# Interface mutations in a nanobody against an Asgard DtxR-type protein

An arginine at the end of a helix marked the site on the target, an HTH DtxR-type domain-containing protein from the Asgard group. It offered the starting nanobody both a packing surface and a salt bridge. All structures and binding effects described here, however plausible, were computed rather than measured.

Target sequence: MEMTKALEDYLKTIYTIETERGSVGVSDIAETMNVKAPSVTTALQRLRKLGLVDYQPYQEVHLTEKGFRVASKIQERFQVLYDFLLLLGIGDEIANLDACEIEHVAHRETIACLTEFLKFMREGPRMPKWLSCFKEFQESGKFPEQCSGL

Starting nanobody: EVQLQASGGGLVQAGGSLRLSCAASGRNIELYSTAWFRQAPGKEREFVTAIGGFSDRTSYTDSVKGRFTISRDNAKNTVYLEMNSLKPEDTAVYYCATVFGSNIRFSAHPRVFDYWGQGTQVTVSS

Modelled complex:
Amino acid sequence: MEMTKALEDYLKTIYTIETERGSVGVSDIAETMNVKAPSVTTALQRLRKLGLVDYQPYQEVHLTEKGFRVASKIQERFQVLYDFLLLLGIGDEIANLDACEIEHVAHRETIACLTEFLKFMREGPRMPKWLSCFKEFQESGKFPEQCSGL
Amino acid sequence: EVQLQASGGGLVQAGGSLRLSCAASGRNIELYSTAWFRQAPGKEREFVTAIGGFSDRTSYTDSVKGRFTISRDNAKNTVYLEMNSLKPEDTAVYYCATVFGSNIRFSAHPRVFDYWGQGTQVTVSS
């Protein structure tokens, strides 16, 4: 039994709620994903069979150790895309929607390269001047004079 | 590696104010989400407030809303916590922590954060 994109979205949602609130109910998932409770319970039984969640009817949902590791990896891919879109100046709402869609269709190699780009920015010892220059260019439509020597 | 130094704690009377600082010795604090946690004696470490990387997005636990304000000074590579109208129940060791990136659904769980500062003691007397 393989993970579908729909099941990945459920697992990611469970991860987000558990890490934010400490507990996860069927109603929390249904509200967050804008779906009906029977759809949530069906997905939870599929995830349980994959060994990713501990779930009993009418009880709280918990990630297994395996489920936490899988969800963390999936969330990391979304986060890379989301952070990249914000870096370009895209607003929170659109960045969230687009990161979700791109995550589902992007090849592994694309995500890997973006991950390396963000890691490069993370580990750099100074604020990237080119980023400041890019943001100024976006605002004015003109290449800033102080950036000509880059 | 980001190194964090939390400071500004002290003893203050109820109703008073303090300003905590979380100074980073690494660079790019603008690119990091930063949170304050606190731990009272005998209690688990709890989320207080956070400011997101790349953005001015902030979040606050209910008990501090309206009294505490988080801010970031990118020039000084420092995050501040302004604490006003302090109460005895605010007494705790306060910790700052960071993680790279921005998150619109900012998580307040301690396991999310990669780098932690040493704590600074805040004591509010009645």
């Amino acid at each position: 039994m393989e993970m579908t994109k729909a099941l990945e979205d459920y697992l990611k949602t469970i991860y987000t709620i558990e890490t934010e609130r400490g507990s996860v109910g069927v109603s929390d998932i249904a509200e967050t994903m804008n779906v009906k409770a029977p759809s949530v319970t069906t997905a939870l039984q599929r995830l349980r069979k994959l060994g990713l969640v501990d779930y009993q009817p009418y009880q709280e949902v918990h990630l297994t150790e395996k489920g936490f590791r899988v969800a963390s990896k999936i969330q990391e891919r979304f986060q890379v895309l989301y952070d990249f879109l914000l870096l370009l100046g895209i607003g929170d709402e659109i960045a969230n929607l687009d990161a979700c869609e791109i995550e589902h269709v992007a090849h592994r190699e694309t995500i890997a390269c973006l991950t390396e780009f963000l890691k490069f920015m993370r580990e750099g010892p100074r604020m990237p001047k080119w980023l400041s220059c890019f943001k100024e260019f976006q605002e004015s439509g003109k290449f800033p004079e102080q950036c000509s020597g880059l | 590696e980001v190194q964090l130094q939390a400071s500004g704690g002290g003893l203050v009377q109820a109703g008073g104010s303090l300003r905590l600082s979380c100074a980073a010795s690494g660079r790019n604090i603008e690119l990091y989400s930063t949170a304050w946690f606190r731990q009272a004696p005998g209690k688990e470490r709890e989320f207080v407030t956070a400011i997101g990387g790349f953005s001015d997005r902030t979040s606050y636990t209910d008990s501090v809303k309206g009294r505490f304000t988080i801010s970031r000074d990118n020039a000084k590579n420092t995050v501040y916590l302004e604490m006003n109208s302090l109460k005895p129940e605010d007494t705790a060791v306060y910790y700052c922590a960071t993680v790279f990136g921005s998150n619109i659904r900012f998580s307040a769980h301690p396991r999310v954060f990669d780098y932690w500062g040493q704590g600074t003691q805040v004591t509010v007397s009645s």

Numbering runs sequentially along each chain, without an antibody scheme. All mutations were in the binder, and each variant was compared with the parent sequence, the best design at that point.

## 1. L31N

In CDR1, L31 grazed target M121 and L131. Model output for L31N indicated impaired binding, and the mutation was dropped. The variant could not be placed reliably, but a polar amide probably suited these hydrophobic neighbours less well.

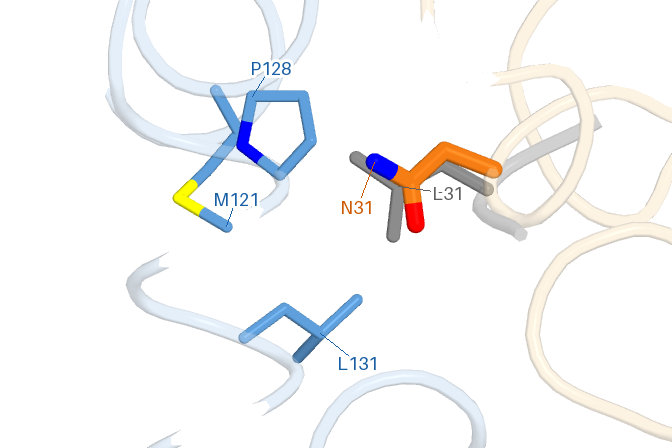
L31N beside target M121, P128 and L131, with the old side chain gray, the new one orange and target residues blue. Throughout, dashed lines are the polar contacts of just the one model drawn; the text goes by what most predictions agree on, which may be fewer bonds.

## 2. Y32W

Binder Y32, also in CDR1, made marginal contact with target R122. The model suggested that Y32W left affinity higher than before, and it was carried forward. Tryptophan packed against R122, plausibly because its larger ring covered more of the arginine. Binder F106 also gained contact with target Q79, and binder A108 with target T19 and R21.

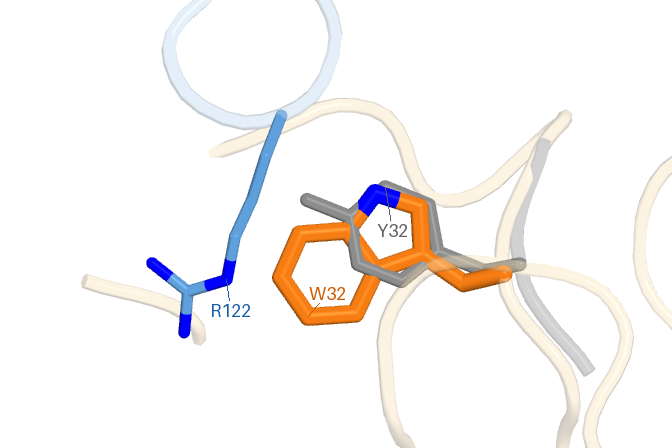
Y32W beside target R122.

## 3. N103R, F106Y and H109S

In CDR3, N103 hydrogen-bonded to target Q79, F106 lay against target T16, T19, F78 and Q79, and H109 engaged target E18 and T19. Swapped into the parent sequence, N103R, F106Y and H109S boosted predicted binding, and all were retained.

R103 packed against target Q79. Y106 sat among target T19, E20, F78 and Y82 and hydrogen-bonded to N96, presumably through its new hydroxyl. S109 kept the hydrogen bond to target E18 but lost the backbone bond to T19. Binder R105 traded its hydrogen bond to target N96 for packing and a salt bridge with target D92. No single mutation could be credited.

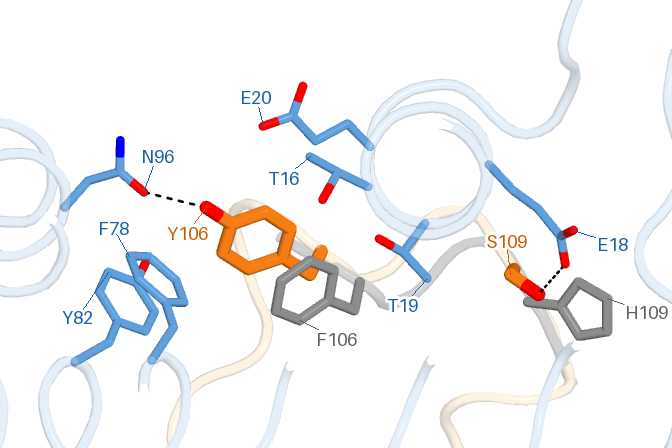
F106Y and H109S with target T16, E18, T19, E20, F78, Y82 and N96.

## 4. F54Y

In CDR2, F54 rested on target D83, L86 and L87. In the F54Y variant, the modelled interaction was preserved, and the parent sequence stood. Tyrosine shifted to target L87, M127, L131 and K135. Binder D114 gained a salt bridge while binder R57 lost one, so the changes may have cancelled.

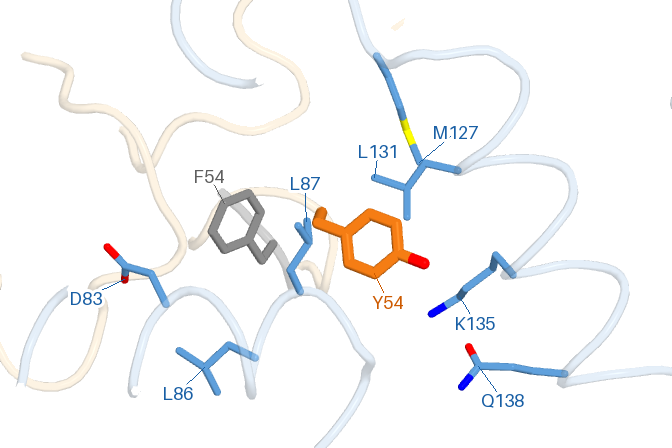
F54Y with target D83, L86, L87, M127, L131 and K135.

## 5. F54T, R103N and A108L

Binder F54 covered target D83, L86 and L87, binder R103 met target Q79, and binder A108 contacted target T19 and R21. The variant combining F54T, R103N and A108L was expected to bind far less tightly and was discarded. No dependable complex emerged. Lost hydrophobic bulk at position 54 was one of several possible causes.

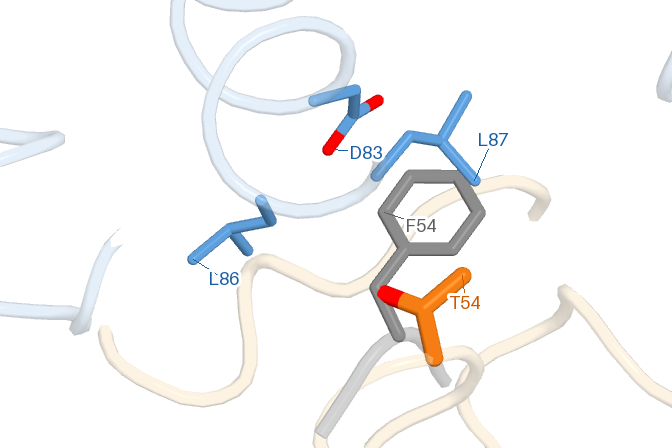
F54T beside target D83, L86 and L87.

## 6. G101S

In CDR3, G101 only brushed target D83. Model output for G101S showed severely impaired binding, so glycine stayed. Serine hydrogen-bonded to target Q79, but binder R27 lost its bond to the target R122 backbone, and binder R105 its packing against target N96. The loop may have needed glycine's small size or backbone freedom.

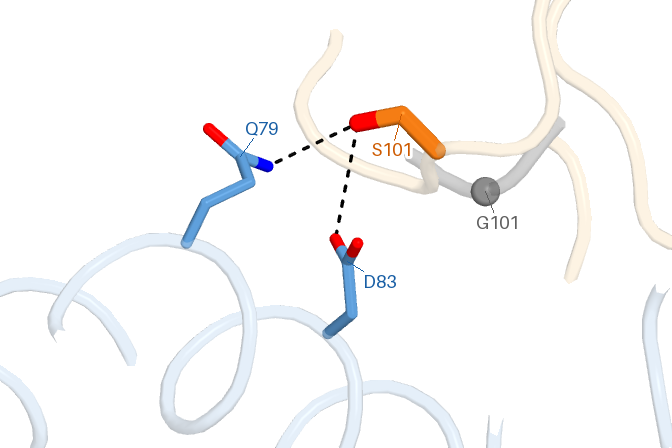
G101S beside target Q79 and D83.

## 7. R111D

In CDR3, R111 formed a salt bridge with target E18, hydrogen-bonded to the target backbone at L63 and T64, and packed against L63 and F68. The model suggested that R111D left affinity much lower, and it was rejected. Aspartate found no stable partner, and neighbouring binder residues lost contacts with target T19. A short acidic side chain probably could replace neither arginine's reach nor its charge.

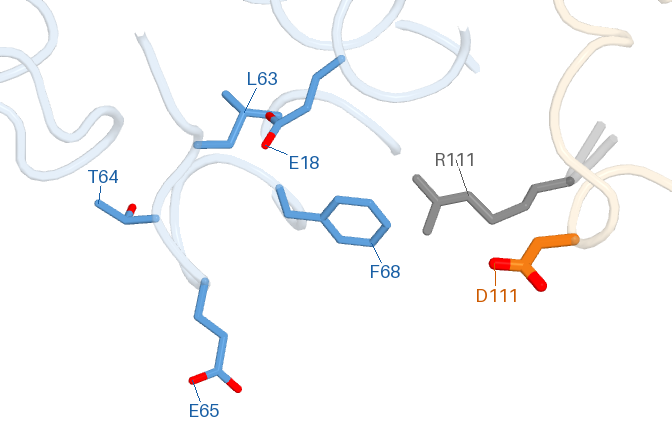
R111D with target E18, L63, T64 and F68.

## 8. V112L

In CDR3, V112 leaned on target T19. Introduced into the parent sequence, V112L did not appreciably alter predicted binding and was not kept. Leucine held T19 and reached target F68, while binder R57 lost its salt bridge to target D92. The larger side chain apparently fitted without net benefit.

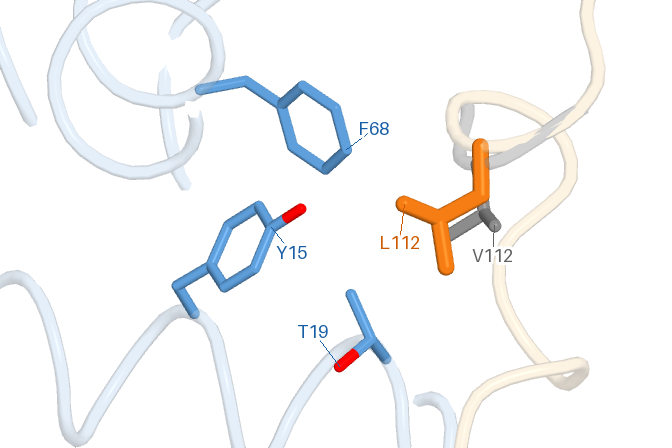
V112L beside target Y15, T19 and F68.

## 9. W32L, G101K and Y115F

Binder W32 packed against target R122, while G101 and Y115 of CDR3 lightly touched target D83 and R122, respectively. With W32L, G101K and Y115F, the computed interaction was greatly weakened, and the set was dropped. The binding geometry was uncertain. Losing either the tryptophan ring or the glycine could have contributed.

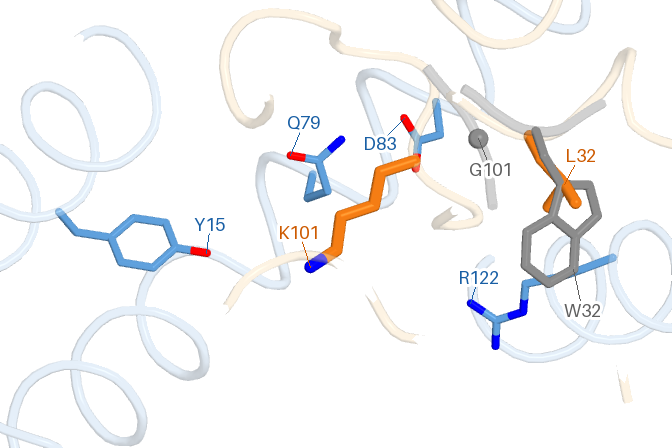
G101K and W32L with target Y15, Q79, D83 and R122.

## 10. A108N

In CDR3, A108 made a backbone hydrogen bond with target T19 and touched target R21. The A108N variant was expected to bind about as well as the parent sequence, which was retained. Asparagine kept that bond and engaged target E20 instead of R21, while binder E30 and R105 lost some packing. A contact made through the backbone may explain the tolerance.

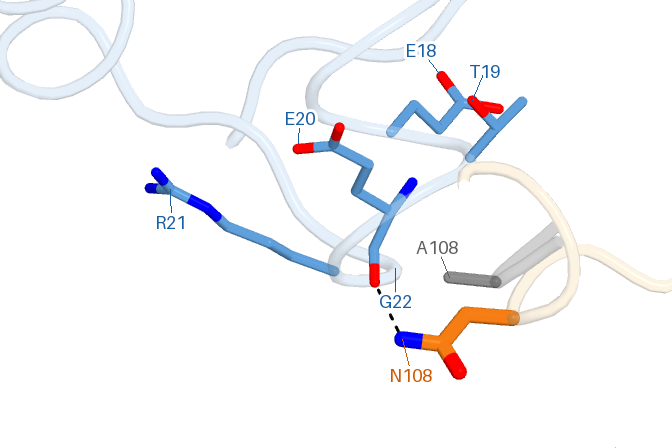
A108N beside target T19, E20 and R21.

## 11. R111A

Binder R111 spanned target E18, L63, T64 and F68. Model output for R111A indicated strongly impaired binding, and arginine remained. Alanine touched only target F68, and binder S109 and V112 stopped packing against target T19. Because alanine is neutral, charge repulsion alone seemed unlikely to explain this position's sensitivity.

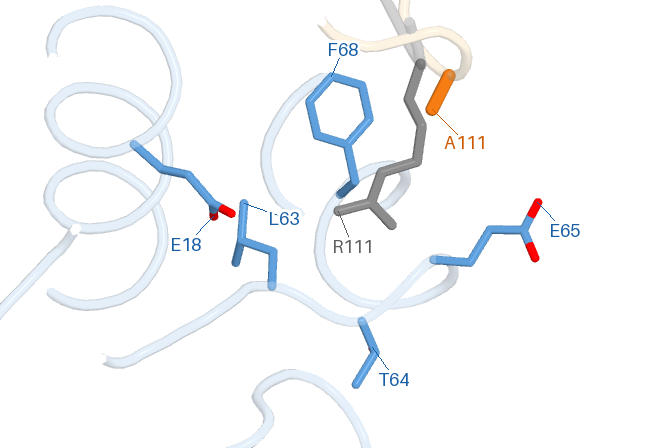
R111A with target E18, L63, T64 and F68.

## 12. R111N

R111N put a neutral amide in place of the arginine paired with target E18. The model suggested that this left affinity far lower, and it was discarded. Asparagine made no lasting target contact, and CDR3 again lost contacts with target T19. Polarity apparently could not substitute for a long, positive side chain.

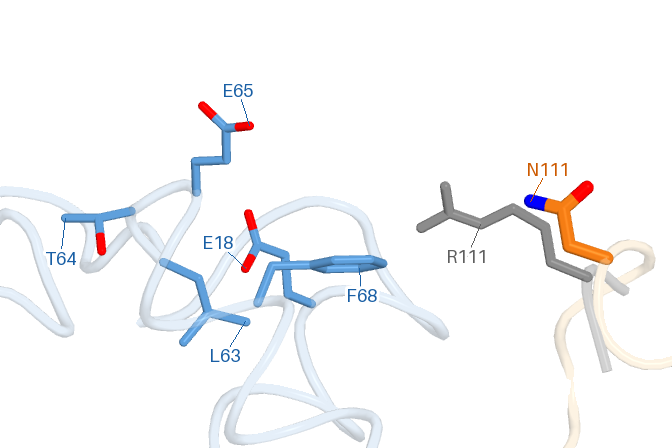
R111N with target E18, L63, T64 and F68.

## 13. F54L, R105S and S109D

Binder F54 lay on target D83, L86 and L87, binder R105 engaged target E20, D92 and N96, and binder S109 hydrogen-bonded to target E18. Together, F54L, R105S and S109D left predicted binding essentially unaltered and were not adopted. Leucine kept phenylalanine's partners, S105 lost the salt bridge to target D92, and D109 placed like charge near target E18. New contacts from binder R27 and N28 to target E123, P125 and M127 may have compensated.

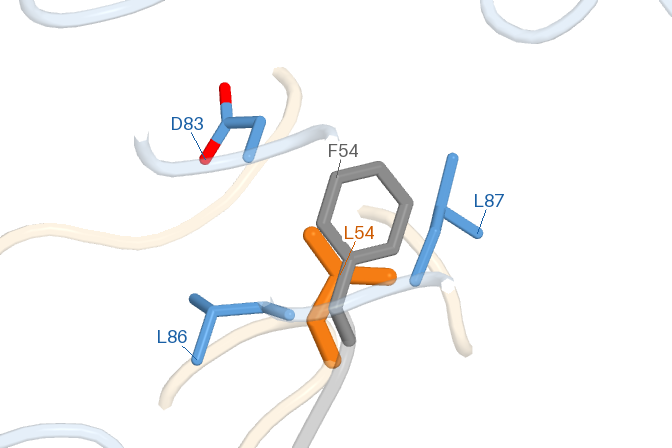
F54L beside target D83, L86 and L87.

## 14. G101S, S107G and Y115F

In CDR3, S107 shared a backbone hydrogen bond with target T19, while binder G101 and Y115 skimmed target D83 and R122, respectively. With G101S, S107G and Y115F, the modelled interaction was weakened, and the parent sequence stood. G107 bonded to the target G22 backbone instead, and binder Y106 and A108 lost contacts with T19. G101S, unfavourable alone, may have accounted for the decline.

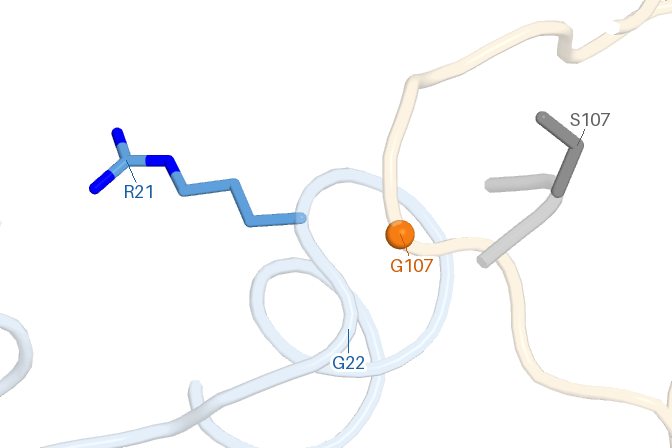
S107G near target R21 and G22, with the old binder laid onto the new pose.

## 15. F54K

F54K replaced the ring resting on target D83, L86 and L87. The variant was expected to bind less tightly and was set aside. Lysine still met both leucines but formed no salt bridge with D83, suggesting that this patch preferred an uncharged, hydrophobic partner.

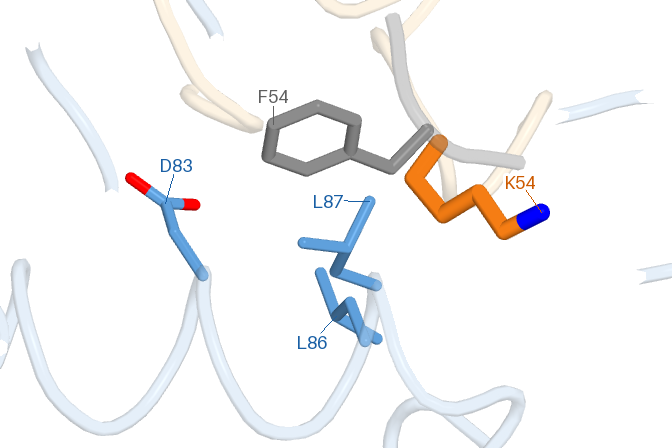
F54K beside target D83, L86 and L87.

## 16. S107V

Binder S107 held target T19 through a backbone hydrogen bond. Model output for S107V showed greatly improved binding, and it entered the parent sequence. Valine kept the same bond, so local contacts did not explain the gain. Binder F54 moved from target D83, L86 and L87 toward M127 and L131, and binder L31 also packed against L131. The branched side chain may have steadied CDR3.

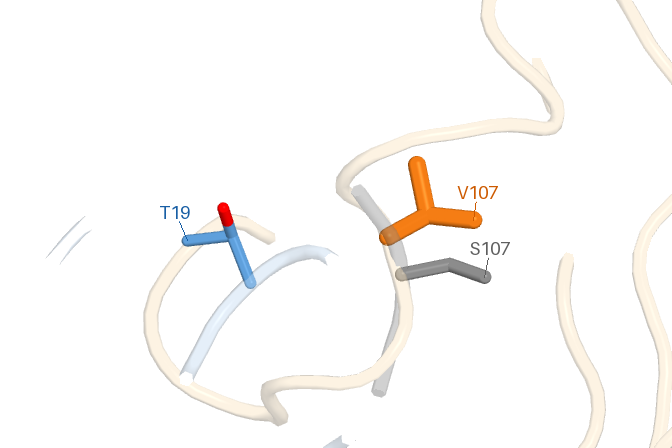
S107V beside target T19.

## 17. S55R

In CDR2, S55 scarcely reached target K135. The model suggested that S55R left affinity much lower, and it was rejected. Arginine packed against target G89 and bonded to its backbone, while binder F54 retreated from target M127, L131 and K135 to L86 and L87. Added bulk or positive charge near K135 may have displaced the loop.

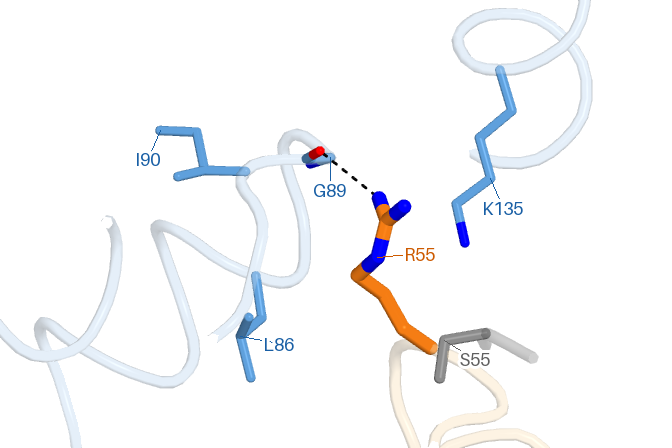
S55R with target L86, G89, I90 and K135.

## Final design and target preferences

The best design carried Y32W, N103R, F106Y, S107V and H109S. It had a confidently modelled interface and was predicted to bind far better than the starting nanobody.

Final sequence: EVQLQASGGGLVQAGGSLRLSCAASGRNIELWSTAWFRQAPGKEREFVTAIGGFSDRTSYTDSVKGRFTISRDNAKNTVYLEMNSLKPEDTAVYYCATVFGSRIRYVASPRVFDYWGQGTQVTVSS

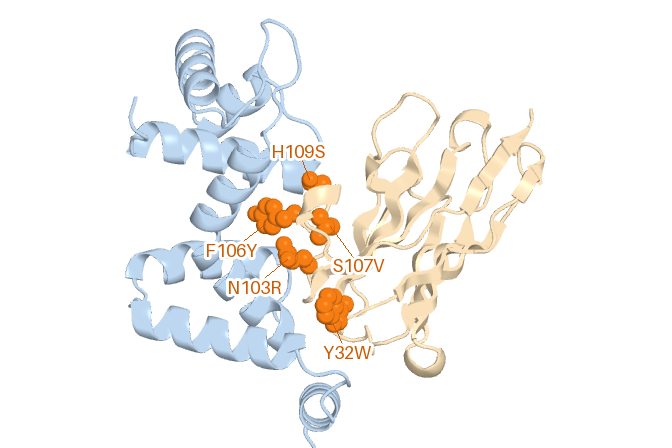
The final complex, with the target pale blue, the binder pale orange and side chains that differ from the start as orange spheres.

The predictions favoured a CDR3 laid along target E18 to R21. Binder position 111 needed arginine among the residues tried, pairing with target E18 and reaching L63 and F68. Valine was preferred at 107, where the backbone bonded to target T19, and glycine at 101. Binder R103, Y106 and S109 were favoured as a group, finally making polar contacts with target D83, N96 and E18, respectively.

Elsewhere, the predictions favoured tryptophan at binder position 32 against target R122, alongside binder F100 and D114. They also favoured sizeable hydrophobic side chains at binder positions 31 and 54, which ended facing target M127 and L131. They argued against asparagine at 31, lysine at 54, arginine at 55, enlarging G101 or shortening R111. An added hydrogen bond did not by itself improve predicted binding, particularly when contacts elsewhere were lost.